User: The target is a bacterial DUF2063 domain-containing protein, possibly just one domain of it: MRPSPATNLSWLLSARVFLPGSPPSSLPLSAAQAAGAGLALAATPARLHPSAHLFWFDWTAPSLWLAHRYPSEQQDLSWRSEPEGLLIHRPGAEVRARRLSRTEWVFLDACRKGRPFGVASLAARSVRPMADISSLFADLIALGSFDSAGLRSHRP

The starting design is a 74-residue minibinder: MTAKEIVEKIKELGLDIPEEEVKRFMEILDKRKPEPSDSFYLKNIISAAQLILVEENLDDPDFSEEGQELIKKL

The predicted pose of the binder on its target:
Amino acid sequence: MRPSPATNLSWLLSARVFLPGSPPSSLPLSAAQAAGAGLALAATPARLHPSAHLFWFDWTAPSLWLAHRYPSEQQDLSWRSEPEGLLIHRPGAEVRARRLSRTEWVFLDACRKGRPFGVASLAARSVRPMADISSLFADLIALGSFDSAGLRSHRP
Amino acid sequence: MTAKEIVEKIKELGLDIPEEEVKRFMEILDKRKPEPSDSFYLKNIISAAQLILVEENLDDPDFSEEGQELIKKL
């Protein structure tokens, strides 16, 4: 039943043993923690929540999956022929997902690579110079996108 | 393309998705784009099927890295 992991996703079913009853090993970064870091946040290396997965598609797969997964929330989904990103994660008890613009994806990708939040902001603005980074960051914090443990690396 | 034909193509890639799920994806796509090409069906449905598996395995660090590599190959 478990074929080689090289080409077959059925191996993925064995990992379900780790989901139920596993304690959260990391809490998501809260708005209060970000506010408490203040101006130092820009220099703080970012860390995504350990469950976070980022994707970039040249097609509408995120919209298709979201419409299937959350049918009541996607009744008026407008299909675009433009590329789409996706953040999918489980920061608490339930899976959460967000379709990503190019700007949001670039920000999160920089954070996935451990860049400081300020560097991630510059990367996002290289894509969209007029980007409202404060709103983008607040939305991503509310989704539980980041690891609270990332602030400890700057606290000695 | 029929749902059965799509299921067979998906199995060639190592994914095992029930025909019912493929039919649901096709229904959603048909509502949004009146006459999608076979290529449009295949790439969207394959990617969405992989996202189902990603969702089921979010806490597995081995899957996280491996799953991202598989999606990049599509």
């Amino acid at each position: 039943m478990r074929p080689s992991p090289a080409t077959n996703l059925s191996w993925l079913l064995s990992a379900r043993v780790f989901l139920p009853g596993s304690p959260p090993s990391s809490l998501p970064l809260s708005a209060a923690q970000a506010a408490g870091a203040g101006l130092a946040l820009a220099a703080t290396p970012a860390r995504l929540h350990p469950s976070a997965h980022l994707f970039w598609f040249d097609w509408t797969a995120p919209s298709l999956w979201l419409a299937h997964r959350y049918p009541s929330e996607q009744q008026d989904l407008s299909w675009r022929s433009e590329p789409e990103g996706l953040l999918i994660h489980r920061p608490g008890a339930e899976v959460r997902a967000r379709r990503l613009s190019r700007t949001e994806w670039v920000f999160l990708d920089a954070c996935r690579k451990g860049r400081p939040f300020g560097v991630a902001s510059l990367a996002a603005r290289s894509v969209r110079p007029m980007a409202d980074i404060s709103s983008l960051f607040a939305d991503l914090i509310a989704l539980g996108s980041f690891d609270s443990a990332g602030l400890r690396s700057h606290r000695p | 393309m029929t749902a059965k034909e799509i299921v067979e193509k998906i199995k060639e890639l190592g994914l095992d998705i029930p025909e019912e799920e493929v039919k649901r994806f096709m229904e959603i796509l048909d509502k949004r784009k009146p006459e999608p090409s076979d290529s449009f069906y295949l790439k969207n449905i394959i990617s969405a099927a992989q996202l189902i598996l990603v969702e089921e395995n979010l806490d597995d660090p081995d899957f996280s890295e491996e799953g991202q590599e598989l999606i990049k190959k599509l």

Where do they meet?

Expert: The binder's third helix lies across the target's strand residues F55, F57 and L86 and the nearby W59 and W65. Its second helix meets the target's L64, H68 and W79, while the loop after the third helix and the fourth helix reach the target's H53. Every structure and binding effect here is a prediction, with no binder made or tested.

User: What happens with E21T and L58I together?

Expert: The binder's E21 hydrogen-bonds to the target's H68, and its loop residue L58 sits against the target's H53, I88, H89, R90 and V95. The pair is expected to help greatly, and this candidate becomes the working design. T21 only grazes H68, while I58 keeps those neighbors and adds a backbone hydrogen bond to H53. Branched isoleucine may steady the loop, though neither mutation can be credited alone.

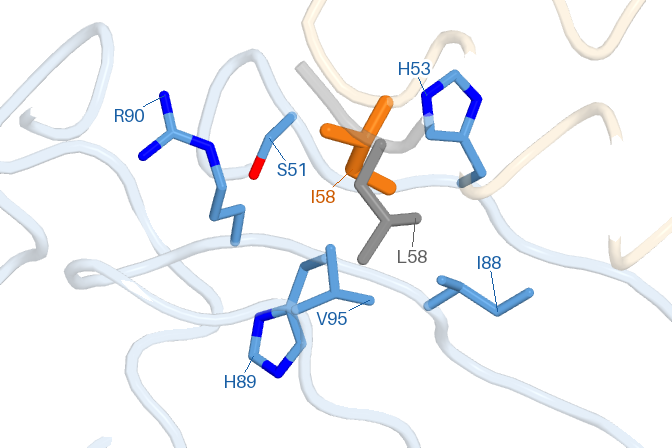
L58I near the target's H53, I88, R90 and V95, with the old side chain gray, the new one orange and target residues blue. Dashes in these pictures mark polar contacts in a single prediction; only those that persist from model to model count as bonds in the text.

User: How about N44R with I71D?

Expert: N44, in the third helix, touches the target's T60 and hydrogen-bonds to its A61 backbone. I71, in the fourth, rests on the target's F55, F57 and W59. This candidate is far less likely to bind, by the model. The binder shifts, R44 reaches only W59, and D71 has no lasting contact. Both the lost hydrogen bond and a charge facing aromatic rings could contribute.

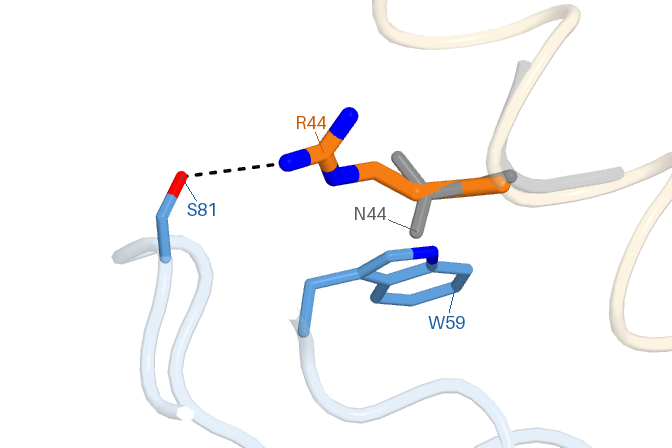
N44R near the target's W59 and S81, with the old binder overlaid on the new pose.

User: And N44F with V54L?

Expert: N44 has that bond to the target's backbone, and V54, further along the helix, touches the target's H53, F55 and I88. These mutations are expected to hurt badly. L54 keeps the same partners, and F44 spreads over the target's W59, T60, A61, L64 and W79. The extra contact may not repay the missing hydrogen bond, although L54 could also be responsible.

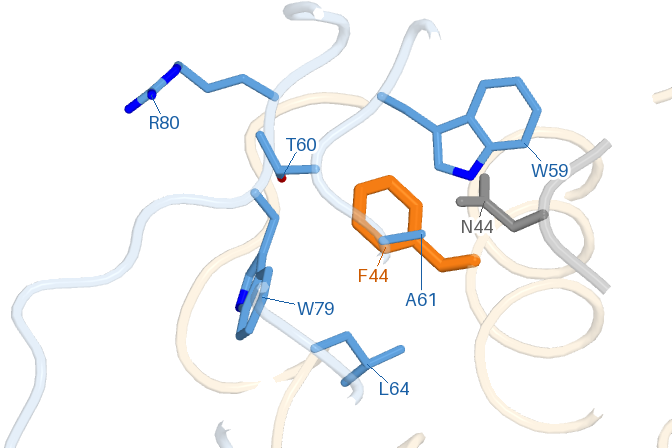
N44F among the target's W59, T60, A61, L64 and W79.

User: What does R32H do?

Expert: R32, in the second helix, leans on the target's W79. Predicted binding is about the same, so the working design stays. The pose moves, but H32 still meets W79, suggesting that either flat side-chain group can lie against the ring.

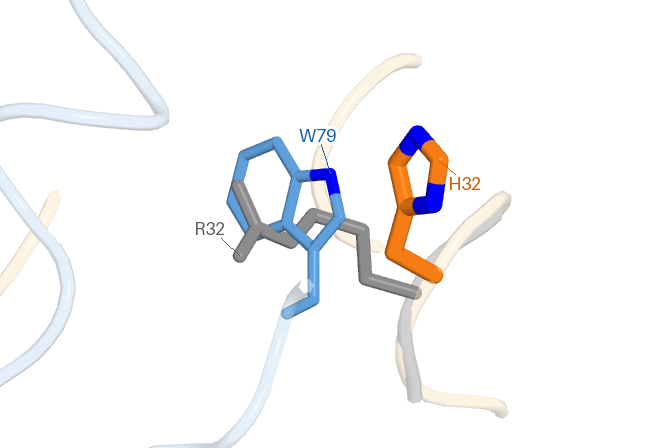
R32H beside the target's W79, with the old binder overlaid on the new pose.

User: What about E55W?

Expert: E55, in the third helix, touches the target's W11, W65 and V95 and forms a salt bridge with its R69. By the model, the mutant is much less likely to bind. The tryptophan reaches the target's R96 and A97, but the binder shifts and I58 loses its backbone bond. Swapping a charge partner for a bulky ring probably explains this.

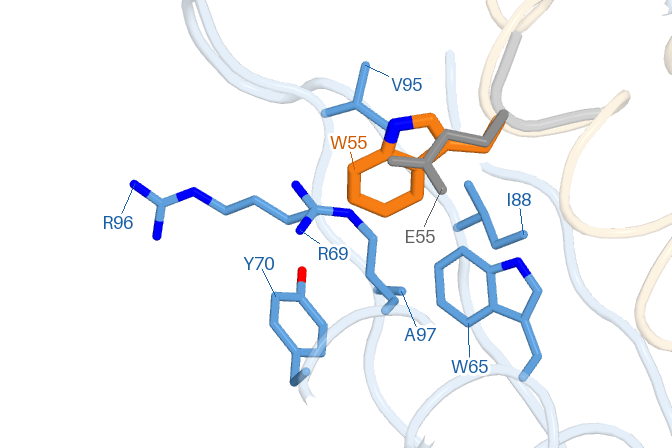
E55W near the target's W65, R69, V95 and R96, with the old binder overlaid on the new pose.

User: What does N44A do on its own?

Expert: It removes the amide that bonds to the target's A61 backbone beside T60. That is expected to hurt severely. A44 touches only the target's W59, the pose changes, and the binder's S47 loses its hydrogen bond to W59. Arginine, phenylalanine and alanine all lack asparagine's short amide, which seems to fix this helix in place.

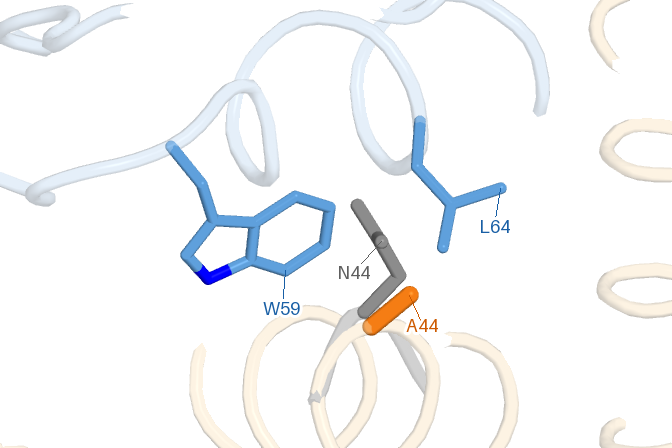
N44A near the target's W59 and L64, with the old binder overlaid on the new pose.

User: How does K33M fare?

Expert: K33, in the loop after the second helix, has no consistent target contact. The mutation is expected to help and joins the working design. In a shifted pose, M33 lies against the target's W79 and S81, the binder's R32 pairs backbones with W79, and N44 gains a hydrogen bond to the target's T60. Nonpolar methionine likely suits the tryptophan surface better than charged lysine.

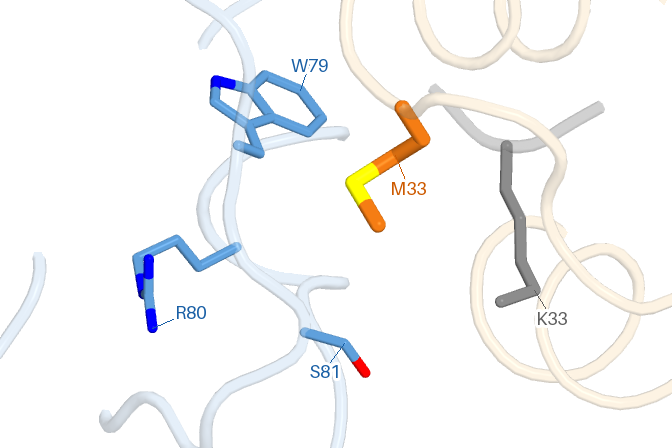
K33M beside the target's W79, R80 and S81.

User: What about L51Y plus E56W?

Expert: Both are in the third helix. L51 nestles among the target's F55, F57, W65 and L86, while E56 just brushes its F18. The candidate is far less likely to bind, by the model. No reliable pose emerges, so its contacts are uncertain. Tyrosine may be too large and polar for that hydrophobic pocket, but W56's share is unknown.

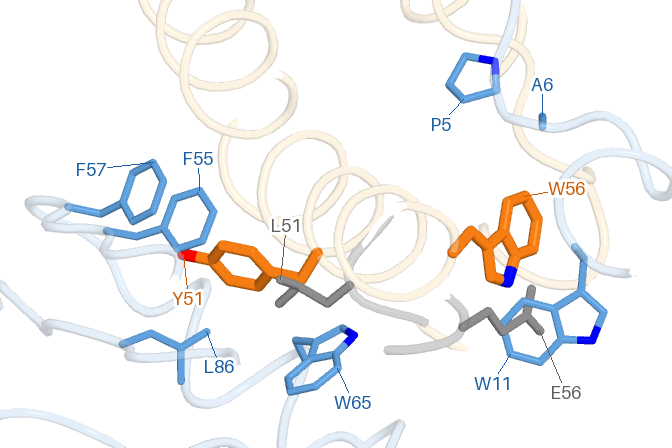
L51Y and E56W, with the target's W11, F55, F57, W65 and L86.

User: And D16E?

Expert: D16 sits in a binder loop with no regular target contact. The mutation is expected to make little difference and is not kept. E16 also stays clear, and although two contacts elsewhere drop out, retaining the charge away from the interface plausibly changes little.

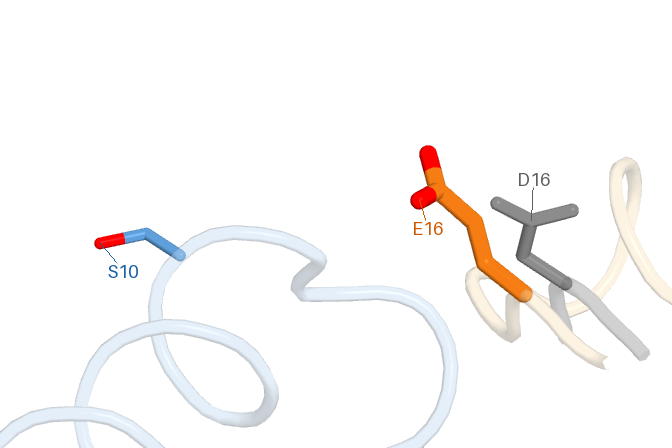
D16E, shown with the target's S10.

User: What comes of D59F with F63I?

Expert: The binder's loop residue D59 touches the target's F18 and makes a salt bridge with its R90. F63, in the fourth helix, skims the target's H53. Together the mutations are expected to hurt a great deal. F59 lies against R90 without pairing charges, I63 grazes the target's L19, and the shifted binder loses R32's backbone bond. The broken salt bridge is a plausible cause, though not an isolated one.

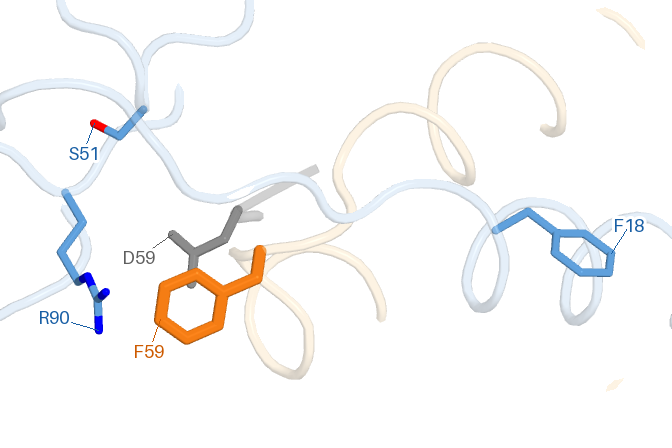
D59F near the target's F18, S51 and R90.

User: And D60N, next door?

Expert: D60, in the same loop, makes only slight contact with the target's H53. The model rates this candidate less likely to bind. N60 touches just as lightly, while the binder's N44 and S64 each lose a hydrogen bond. The local contacts don't explain why.

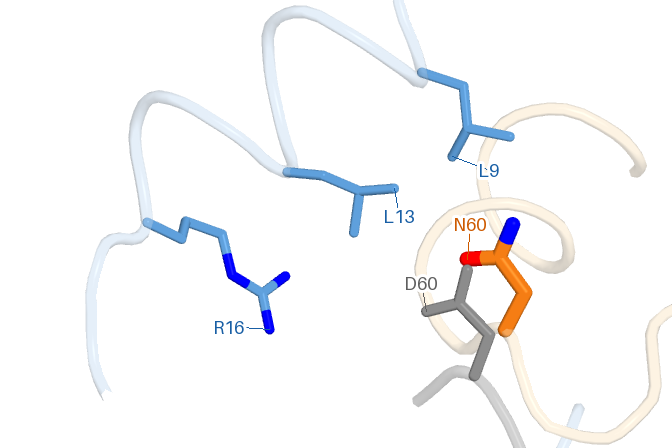
D60N, shown with the target's L9, L13 and R16.

User: What about L15F and F63M?

Expert: The binder's loop residue L15 has no stable target contact, and F63 grazes the target's H53. This candidate is more likely to bind, by the model, and both mutations enter the working design. F15 remains off the target, M63 brushes the target's H53 and F55, and the binder's S64 loses some contact with H53. These contacts offer no clear explanation, and either mutation could be responsible.

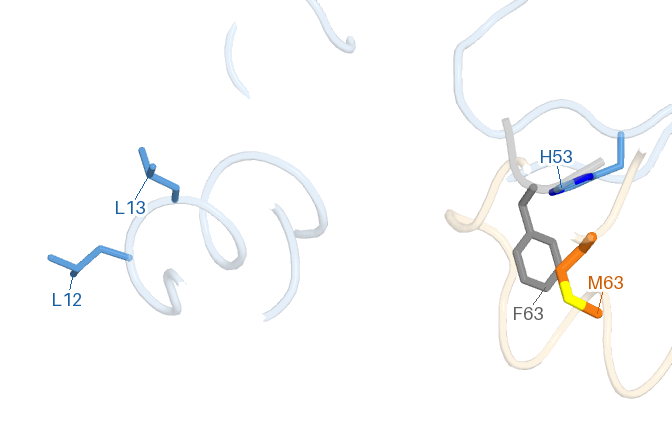
F63M, shown with the target's L12, L13 and H53.

User: What does L74A do?

Expert: L74, the binder's C-terminal residue, rests on the target's W59. Shortening it is expected to hurt. A74 no longer holds that contact, presumably leaving part of the ring uncovered.

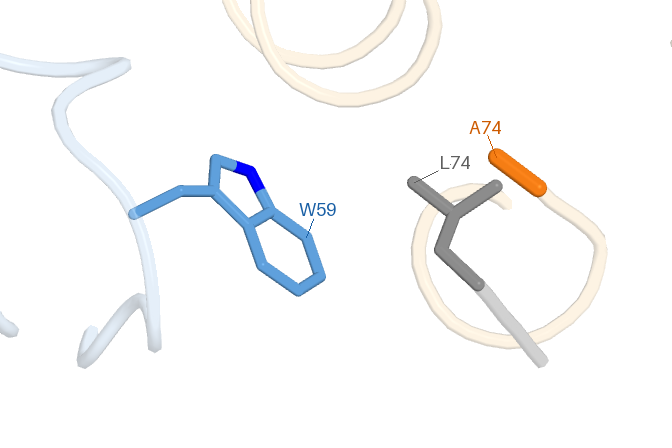
L74A beside the target's W59.

User: And S47R?

Expert: S47, in the third helix, touches the target's F57 and hydrogen-bonds to its W59. Binding becomes much less likely, by the model. R47 contacts F57 and the target's A61 but drops the hydrogen bond, and the binder's K43, I71 and L74 all lose interactions with W59. Arginine probably crowds a space suited to serine.

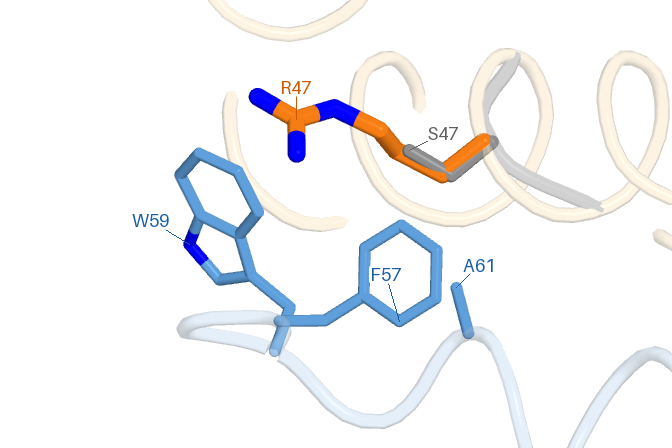
S47R among the target's F57, W59 and A61, with the old binder overlaid on the new pose.

User: How about I58G?

Expert: I58 sits against the target's I88, H89, R90 and V95 and bonds through its backbone to H53. The mutation is expected to hurt heavily. G58 hardly reaches H53, the binder moves, and its D59 loses the salt bridge to R90. Glycine likely both empties the pocket and loosens the loop.

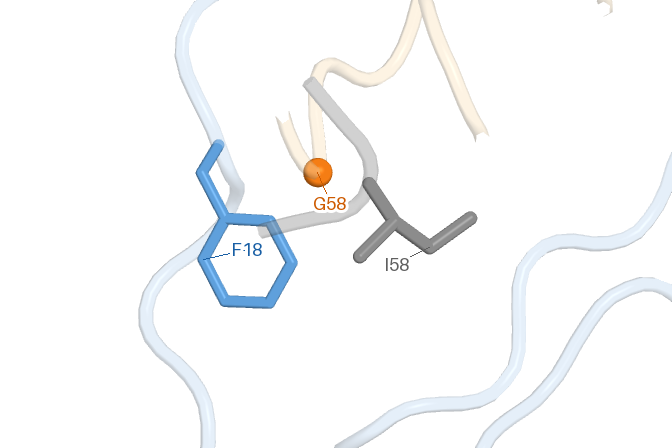
I58G, shown with the target's F18 and the old binder overlaid on the new pose.

User: What of E55D together with S64D?

Expert: E55 pairs with the target's R69 and touches its W65 and V95, while S64, in the fourth helix, hydrogen-bonds to the target's H53. This candidate is less likely to bind, by the model. D55 keeps the salt bridge but loses V95. D64 still touches H53, trading the hydrogen bond for a salt bridge with the target's R112. Glutamate's reach may matter alongside its charge, but the two effects cannot be separated.

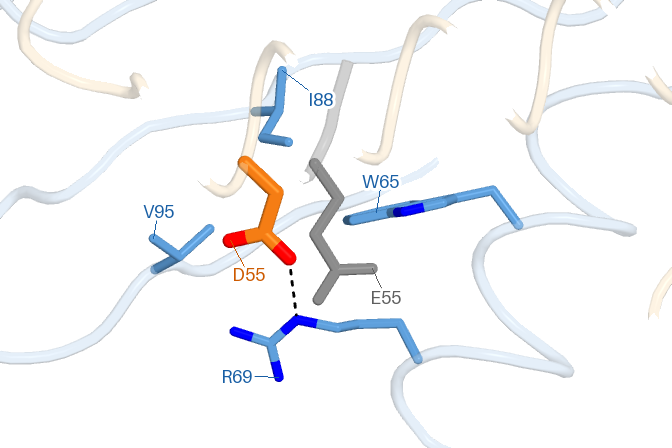
E55D near the target's W65, R69, I88 and V95.

User: And F40W with K43W?

Expert: Both lie early in the third helix and touch the target's W59. F40 also meets the target's S81, and K43 bonds to W59 through its backbone. The pair is expected to hurt considerably. Both new rings reach W59, but the pose shifts, that hydrogen bond disappears, and the binder's L74 lets go of W59. Two tryptophans may overfill this area.

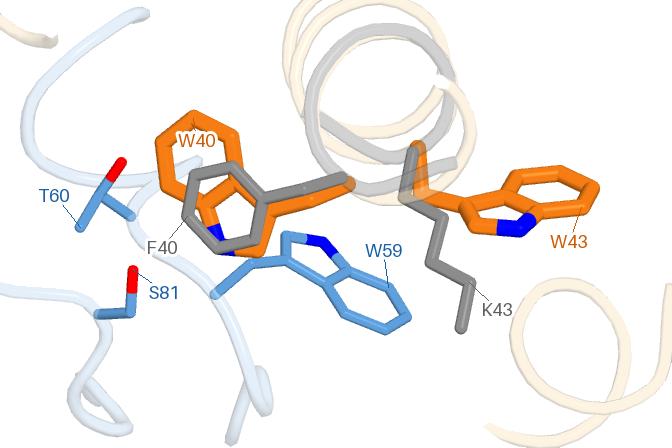
F40W and K43W near the target's W59, T60 and S81, with the old binder overlaid on the new pose.

User: Which design comes out best overall?

Expert: The one carrying L15F, E21T, K33M, L58I and F63M, which has a confidently modelled interface and is far more likely to bind than the start, by the model: MTAKEIVEKIKELGFDIPEETVKRFMEILDKRMPEPSDSFYLKNIISAAQLILVEENIDDPDMSEEGQELIKKL

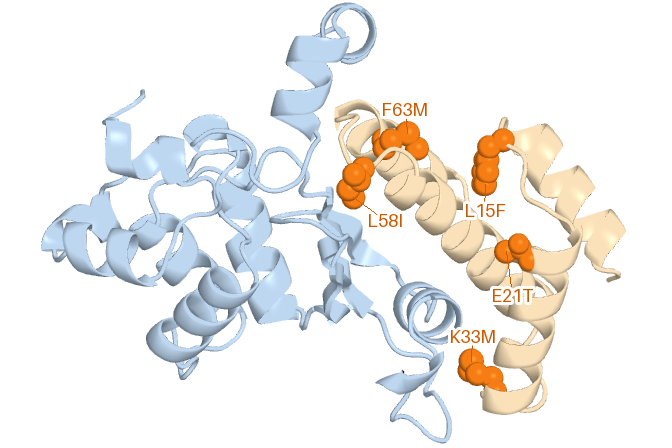
The final complex, with the target pale blue, the binder pale orange and side chains that differ from the start as orange spheres.

User: So what does this target want from a binder?

Expert: The predictions favor a hydrophobic center with well-placed polar contacts around it. On the binder, that means leucine at 51 in the target's aromatic pocket, isoleucine at 58 against its I88 and V95, and nonpolar side chains at 71 and 74 by its W59. Methionine at 33 extends the interface over the target's W79.

They also favor asparagine at 44 for the target's T60 and A61, small serine at 47 for its W59, glutamate at 55 for its R69, and aspartate at 59 for its R90. The evidence for binder positions 51, 59 and 71 is weaker, since each changes only in a pair.

The predictions argue against replacing those polar anchors with bulky groups, trimming 58 or 74, or removing the charge at 60. Positions 16 and 32 tolerate the substitutions tried. Touching more of the target is no guarantee of better predicted binding, especially when it costs a hydrogen bond or salt bridge.